User: The target is the RNA polymerase-binding transcription factor CarD, from the Terrabacteria group.

Target sequence: MFKVGDKVVYPMHGAGVIEAIEEREVLGKKRKYYILRLPLGDMKVMIPLESEQAVGLREVIDEKEIQEVIKILKEPRSNGSGNWNRRYRANLEKMRSGNIYQLAEVVGNLSRREHDQGLSTGERKMLENARQMLISELALARNAEKNQVENMLEKLLA

Starting minibinder sequence: DDDDDDELGIEVGRLEDGGVAIAIFPGKDPDPDGNFVVIEFNVDKKEQDKFDKLFEELKAAKSPEERKKIKKKIKKEAKKYLEELLQ

The two are predicted to dock like this:
């Protein structure tokens, strides 16, 4: 159960703040909804009360968890074995999991692959999406500007 | 026919302020009691005119087949716009 003002993450879409809990009618039925606004500013997400777990809504990470994300981003990683299709699908599953540590692994691995070898078009899109989701949550969790988190990320992945 | 199938369980509506609402369901069939998400977004004036035209075509549709085709266009445009917002 979340409250107004809680900082939350909707997986694959980023982090936001619960602005309100409102009753709305959708498809002829009145229900109460969490109202949250995502980073793009003109997009409002409404989630029925009691649906938050089923849709994957969670709180943003705390500072202890941020430090674990930073450790993951700093770690050297072996590339996964197998063909690129299996690696691509594995990365996509990590992003869809809603697990910030798995998201950090995707960002770290793809960033270093881009530096060392280059990425396919699909991998570049995936990296940009994963970066945006990670930056969105870190910026909100620390109450920091997006560009400050971007700069930190660039230094960690260099 | 694939053109008649909705691979995603979505419903699209028009907001009073000119915006668009997309309800995304876990299955193909809408369930107002189920676990779903509604995404509401504002569109700029150019996109407002596009959706105005499509929803007016929907109101003017003469047959269930024509109505279904126009709904499919609306769903396609709303989904496209949402994907651009998420980039």
């Amino acid at each position: 159960m979340f409250k107004v003002g809680d900082k939350v993450v909707y997986p694959m879409h980023g982090a936001g703040v619960i602005e309100a809990i409102e009753e709305r009618e959708v498809l002829g039925k009145k229900r109460k909804y969490y109202i949250l606004r995502l980073p793009l500013g003109d997009m409002k997400v409404m989630i029925p009360l009691e649906s938050e777990q089923a849709v994957g809504l969670r709180e943003v990470i705390d500072e202890k968890e941020i430090q674990e994300v930073i450790k993951i981003l700093k770690e050297p990683r072996s590339n996964g074995s197998g063909n690129w299709n299996r690696r691509y699908r594995a990365n996509l599953e990590k992003m869809r999991s809603g697990n910030i540590y798995q998201l950090a692994e995707v960002v770290g691995n793809l960033s270093r692959r881009e530096h060392d070898q280059g990425l396919s078009t699909g991998e570049r899109k995936m990296l940009e999406n994963a970066r945006q989701m990670l930056i969105s949550e870190l910026a909100l969790a620390r109450n920091a500007e997006k560009n400050q988190v971007e700069n930190m990320l660039e230094k960690l992945l260099a | 026919d694939d053109d008649d199938d909705d691979e995603l369980g979505i419903e699209v509506g028009r907001l009073e302020d000119g915006g668009v609402a997309i309800a995304i369901f876990p299955g193909k069939d809408p369930d107002p009691d189920g676990n779903f998400v509604v995404i509401e977004f504002n569109v700029d004036k150019k996109e407002q005119d596009k959706f105005d035209k499509l929803f007016e075509e929907l109101k003017a549709a003469k047959s269930p087949e024509e109505r279904k085709k126009i709904k499919k266009k609306i769903k396609k445009e709303a989904k496209k716009y949402l994907e651009e917002l998420l980039q």

All structures and binding effects here are computed, not measured.

The first variant is L to M at position 85, in the binder's second helix, where the leucine grazes the target's L40. How does it fare?

Reply: It ranks worse than the starting design, which stays the running best. The methionine reaches target M43, but binder V37 loses target V55 and binder L86 loses target H13. Those losses probably outweigh the gain.

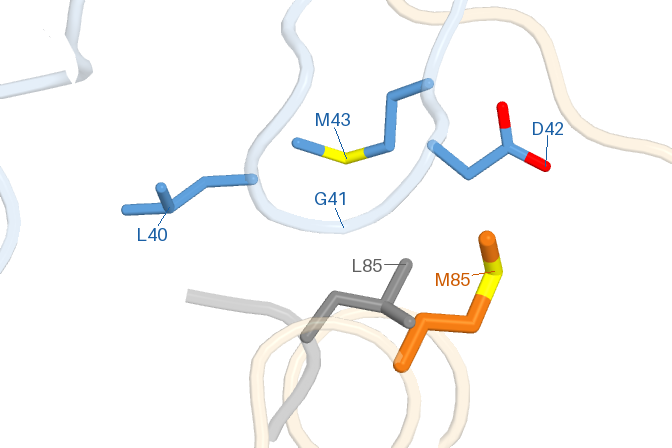
L to M at position 85 beside target L40, G41, D42 and M43, with the old side chain gray, the new one orange and target residues blue. Each close-up shows one of several predicted models, with close polar atoms joined by dashes; the description keeps to bonds found in a majority of the models.

User: What about L to Y at position 82? This leucine, in the same helix, only brushes target M43.

Reply: The variant ranks better and becomes the running best. Y82 lies against target H13 and M43 and hydrogen-bonds to H13, while binder L85 gains contact with target G41 and M43. Tyrosine seems to suit this spot because it offers a ring for packing and a polar tip for the histidine.

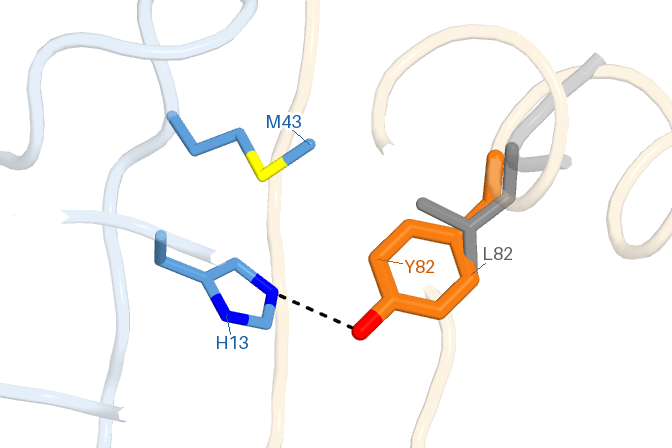
L to Y at position 82, with the old binder laid onto the new pose, beside target H13 and M43.

User: Suppose we pair N to Y at position 35 with E to F at position 40. Binder N35, in a loop, hydrogen-bonds to target S51 and touches A54. Binder E40, in the third strand, lies against target K44 and shares a backbone hydrogen bond with it.

Reply: That ranks far worse, and no reliable bound pose is predicted. Replacing two polar residues with large rings may disrupt the fit, but either substitution could be responsible.

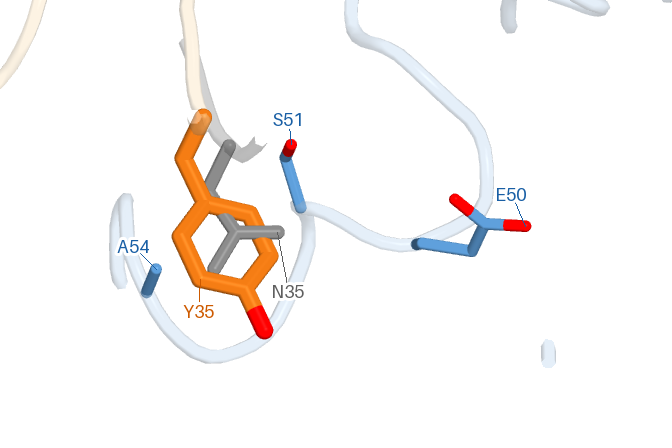
N to Y at position 35, near target E50, S51 and A54.

User: And L to F at position 15, in the binder's first strand, which has no stable contact with the target?

Reply: It ranks far worse than the running best. The phenylalanine makes no stable contact either, so the interface offers no explanation. The ring might disturb the binder's own packing.

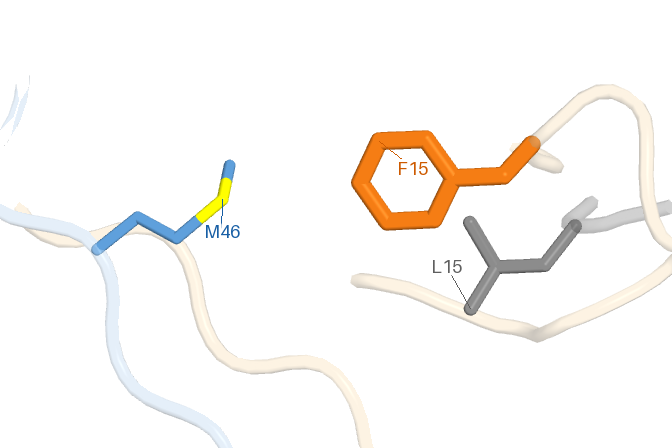
L to F at position 15, with the old binder laid onto the new pose, near target M46.

User: Next is P to V at position 32 with E to P at position 40. The binder's loop proline touches target L27 and K29, and its backbone hydrogen-bonds to R31. Binder E40 pairs with target K44.

Reply: The pair ranks far worse, leaving the model unsure how the binder sits. Proline lacks the backbone NH used in strand pairing, so it is a plausible problem at 40, though losing the loop proline could matter too.

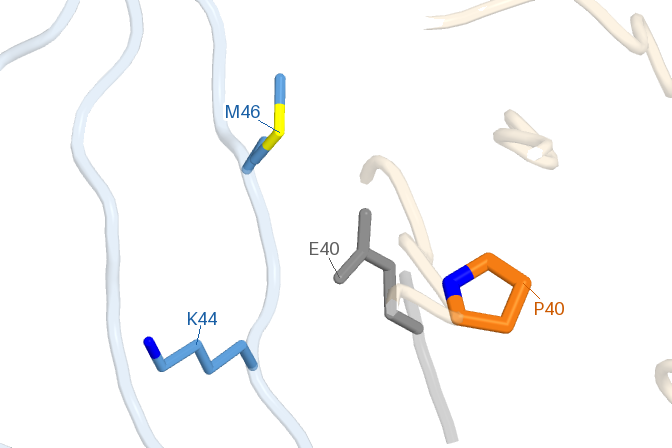
E to P at position 40, beside target K44 and M46.

User: How about V to K at position 37 plus L to V at position 86? Binder V37, in the third strand, nestles against target Y10, I47 and V55. Binder L86, in the second helix, rests on target H13 and M43.

Reply: Again the variant ranks far worse, with no dependable pose. Lysine would bring a charge into a hydrophobic patch, and valine would shorten the reach from 86. Their effects cannot be separated.

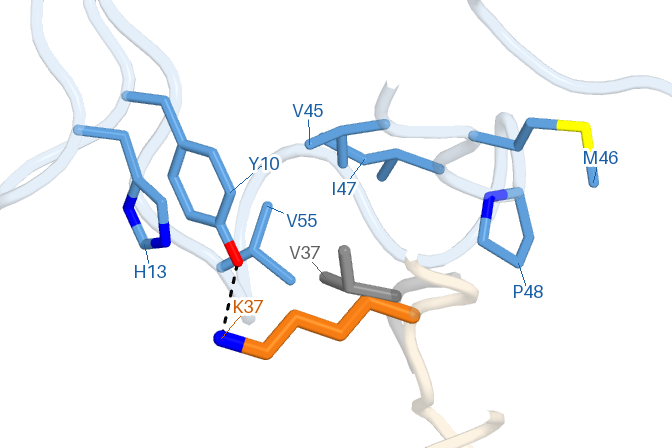
V to K at position 37, among target residues including Y10, I47 and V55.

User: What does Y to P at position 82 do? The tyrosine contacts target H13 and M43, hydrogen-bonding to the former.

Reply: It ranks far worse. Proline keeps no stable target contact, binder L85 loses target G41, and binder L86 loses target H13. A salt bridge from binder E40 to target R24 does not make up for this. Removing the tyrosine is a likely cause, and proline may also distort the helix.

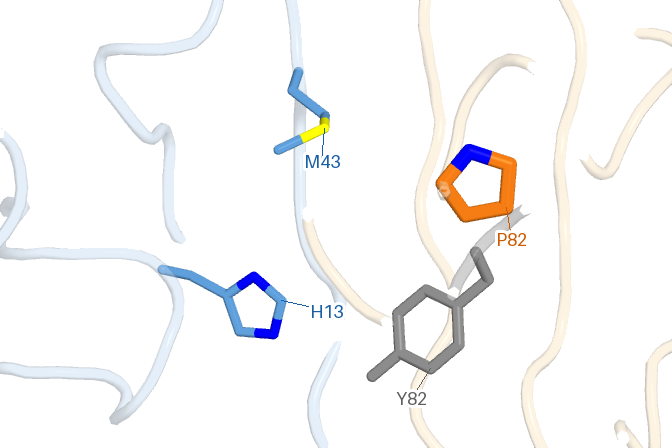
Y to P at position 82, beside target H13 and M43.

User: Take F to W at position 25 with E to Q at position 40. Binder F25, in the second strand, leans on target L27, and binder E40 pairs with target K44.

Reply: Together they rank worse. Q40 keeps both the packing and the backbone bond with target K44, but W25 has no stable target contact, and binder P30 now meets target L27. The larger ring may fit poorly, or the lost negative charge may matter beside the lysine.

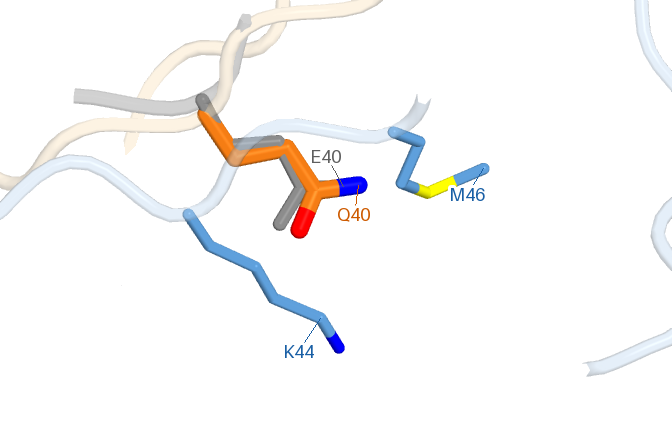
E to Q at position 40, beside target K44 and M46.

User: What if V to W at position 37 accompanies L to Y at position 86? The valine sits against target Y10, I47 and V55, and the leucine against target H13 and M43.

Reply: This combination ranks far worse and yields no trustworthy pose. Tryptophan may be too bulky for the valine's site, although the tyrosine could be at fault as well.

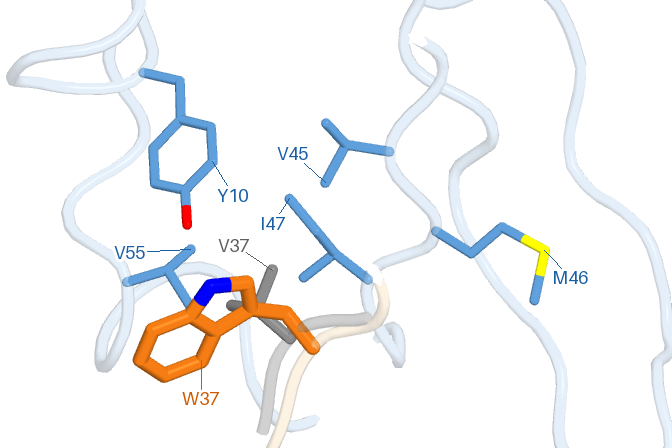
V to W at position 37, among target Y10, V45, M46, I47 and V55.

User: And Q to N at position 87? The binder's terminal glutamine just skims target Y88, K125 and N129.

Reply: The ranking is essentially unchanged, so the running best stays. Asparagine skims the same residues plus target M126. Such light contact seems to accommodate either amide.

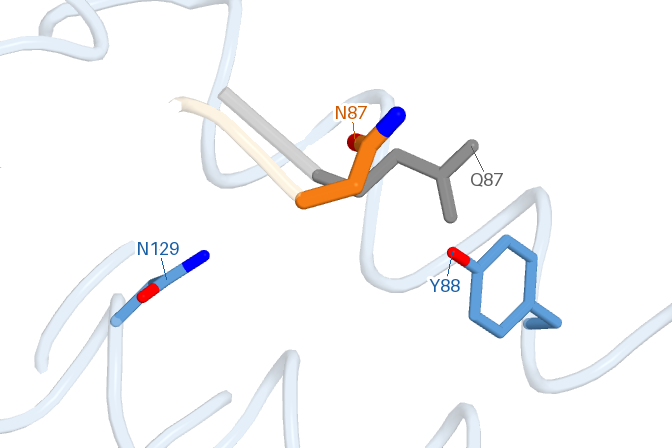
Q to N at position 87, near target Y88 and N129.

User: Consider E to I at position 40 with F to M at position 41, both in the third strand. Binder E40 has its backbone bond to target K44, and binder F41 grazes target M43.

Reply: They rank far worse. I40 only brushes target K44 and V45, while M41 takes over the backbone bond to K44 and packs against target I35, K44 and M46. Despite some gains elsewhere, binder N35 loses its hydrogen bond to target S51, and binder Y82 loses target M43. The strand appears to slip by one residue, unsettling other contacts.

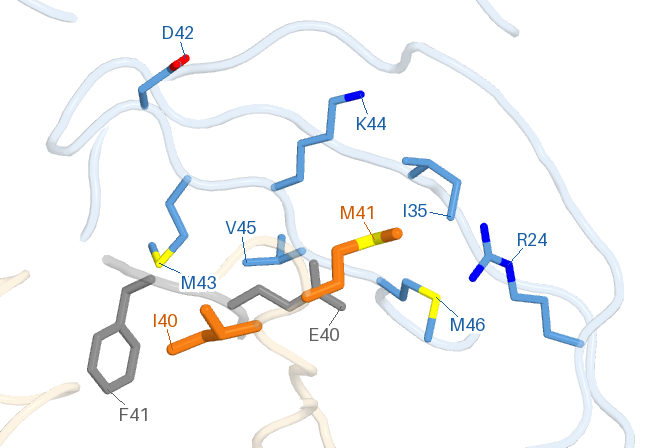
E to I at position 40 and F to M at position 41, near target residues including I35, M43, K44 and M46.

User: What about P to F at position 32 with D to E at position 33? In this binder loop, P32 touches target L27 and K29 and bonds to R31 through its backbone, while D33 forms a salt bridge with target K29.

Reply: The result ranks far worse. E33 forms salt bridges with target K29 and R31, plus a backbone bond to R31, but F32 has no stable contact. Binder G34 loses its bond to target R31, and binder N35 and F36 lose packing against target S51 and Y33, respectively. The loop probably rearranges at a cost the extra salt bridge cannot repay.

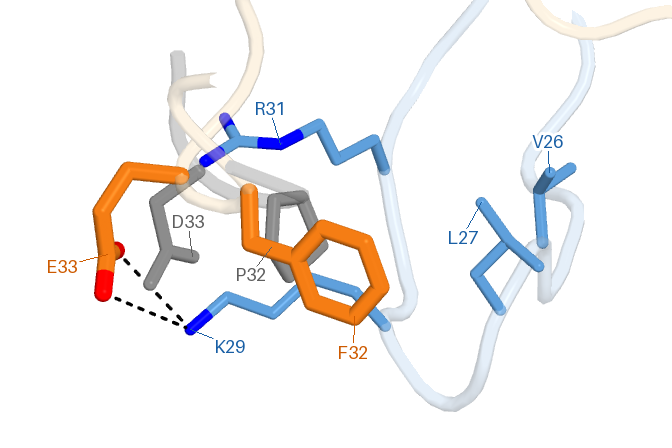
P to F at position 32 and D to E at position 33, near target V26, L27, K29 and R31.

User: Now P to L at position 26 with F to Y at position 36. Binder P26, in the second strand, has no stable target contact. Binder F36, in the loop, sits against target V26, Y33 and P48.

Reply: This variant ranks better and is carried forward as the running best. Y36 keeps those contacts and adds a hydrogen bond to target Y33, while L26 lightly touches target Y10. Binder F25 gains target V26 and binder F41 gains target M43, though binder E40 and L85 lose packing against target K44 and G41, respectively. The added hydroxyl may help, but so may a leucine better suited to a strand than proline.

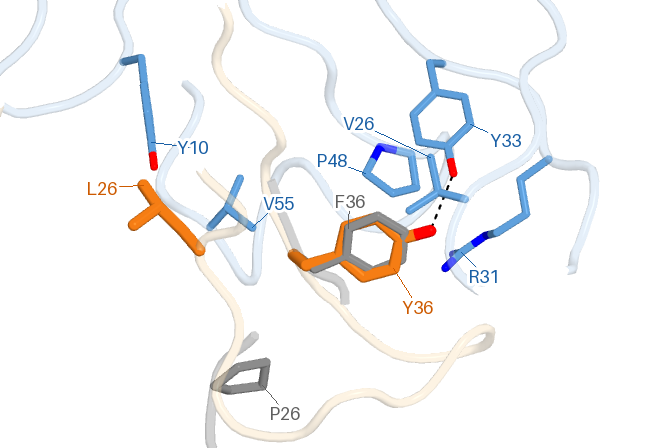
F to Y at position 36 and P to L at position 26, near target residues including Y10, V26, Y33 and P48.

User: How does L to M at position 85 do on this background? The leucine now rests on target M43, and its backbone hydrogen-bonds to target N129.

Reply: It ranks about level with the running best, so leucine stays. Methionine preserves both contacts and adds target L40. Since it ranked worse on the starting design, its effect seems to depend on the surrounding residues.

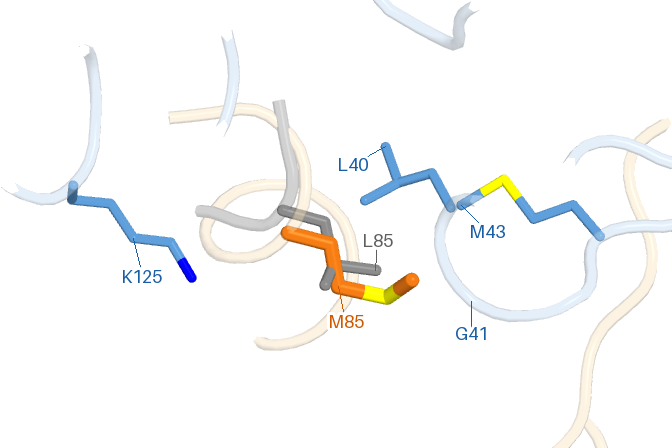
L to M at position 85, near target L40, G41, M43 and K125.

User: And A to Y at position 21, a second-strand binder residue with no stable target contact?

Reply: The ranking hardly moves, and the substitution is not kept. Tyrosine makes no stable contact either, so its extra bulk seems tolerated but unused.

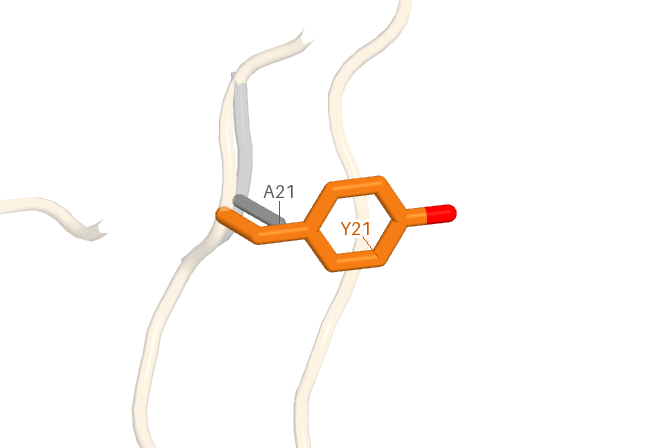
A to Y at position 21, with no target residue close enough to draw.

User: What happens with P to L at position 32 alone? The proline touches target K29 and has its backbone bond to target R31.

Reply: It ranks worse. Leucine holds neither contact, and binder D33 stops packing against target K29. Proline's rigidity probably shapes this loop, which would also fit both paired variants that replace it.

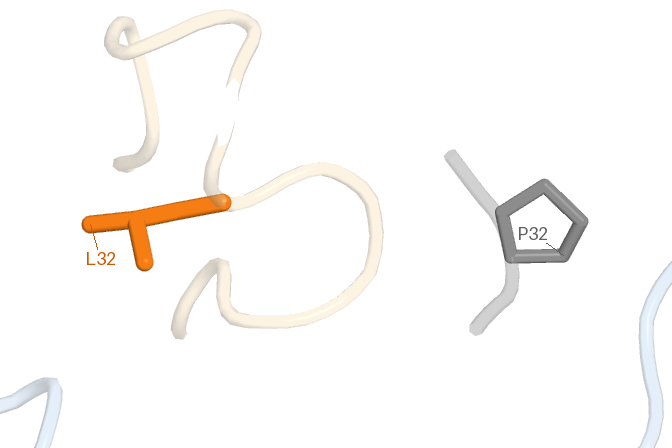
P to L at position 32, with the old binder laid onto the new pose and no target residue close enough to draw.

User: What about N to Q at position 42, in the binder's third strand, also without a stable target contact?

Reply: It ranks about the same, and asparagine stays. Glutamine finds no stable partner, and the contacts gained and lost elsewhere appear to balance out.

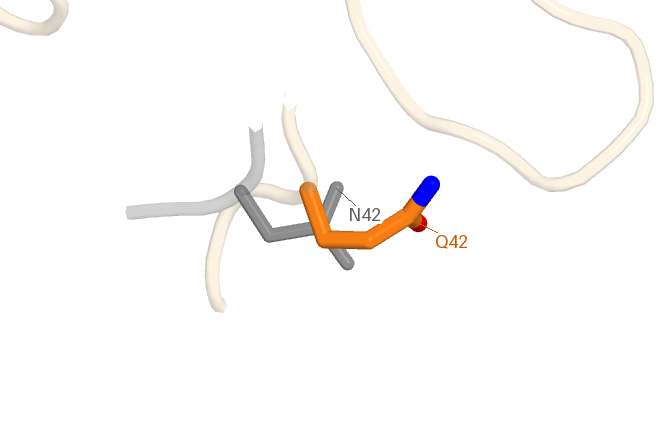
N to Q at position 42, with no target residue close enough to draw.

User: Which design is best overall, and what does this target want from a binder?

Reply: The best carries L to Y at position 82, P to L at position 26 and F to Y at position 36. It ranks far better than the start, and its interface is predicted with confidence.

Final sequence: DDDDDDELGIEVGRLEDGGVAIAIFLGKDPDPDGNYVVIEFNVDKKEQDKFDKLFEELKAAKSPEERKKIKKKIKKEAKKYYEELLQ

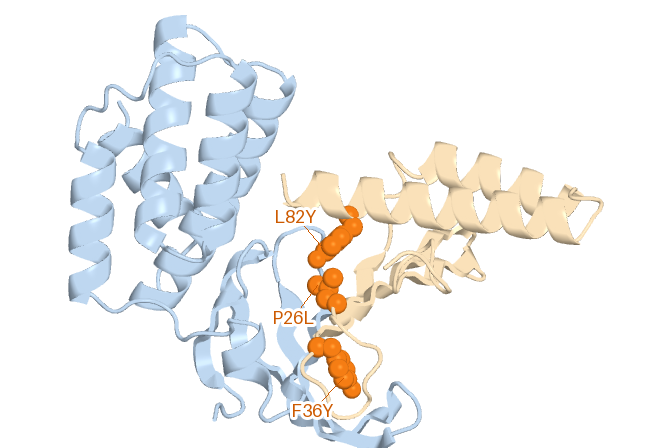
The whole final complex, with the target pale blue, the binder pale orange and side chains that differ from the start as orange spheres.

The predictions favor a binder strand that pairs its backbone, through V38 and E40, with target M46 and K44. Compact, hydrophobic V37 on that strand fits against target Y10, I47 and V55. In the preceding loop, they favor a rigid proline at 32 and keep an acidic D33 facing target K29 and a small polar N35 bonding to target S51.

Tyrosines that both pack and hydrogen-bond feature in both improvements: binder Y82 with target H13, and binder Y36 with target Y33, though Y36 shares the credit with L26. Nonpolar binder F25 covers target V26 and L27, while binder L85 and L86 cover target M43 and H13.

The predictions disfavor proline at binder position 82, replacing the proline at 32, and phenylalanine at 15. They also suggest caution with charge or bulk at 37 and with replacing E40 or L86, although those substitutions appear only in pairs.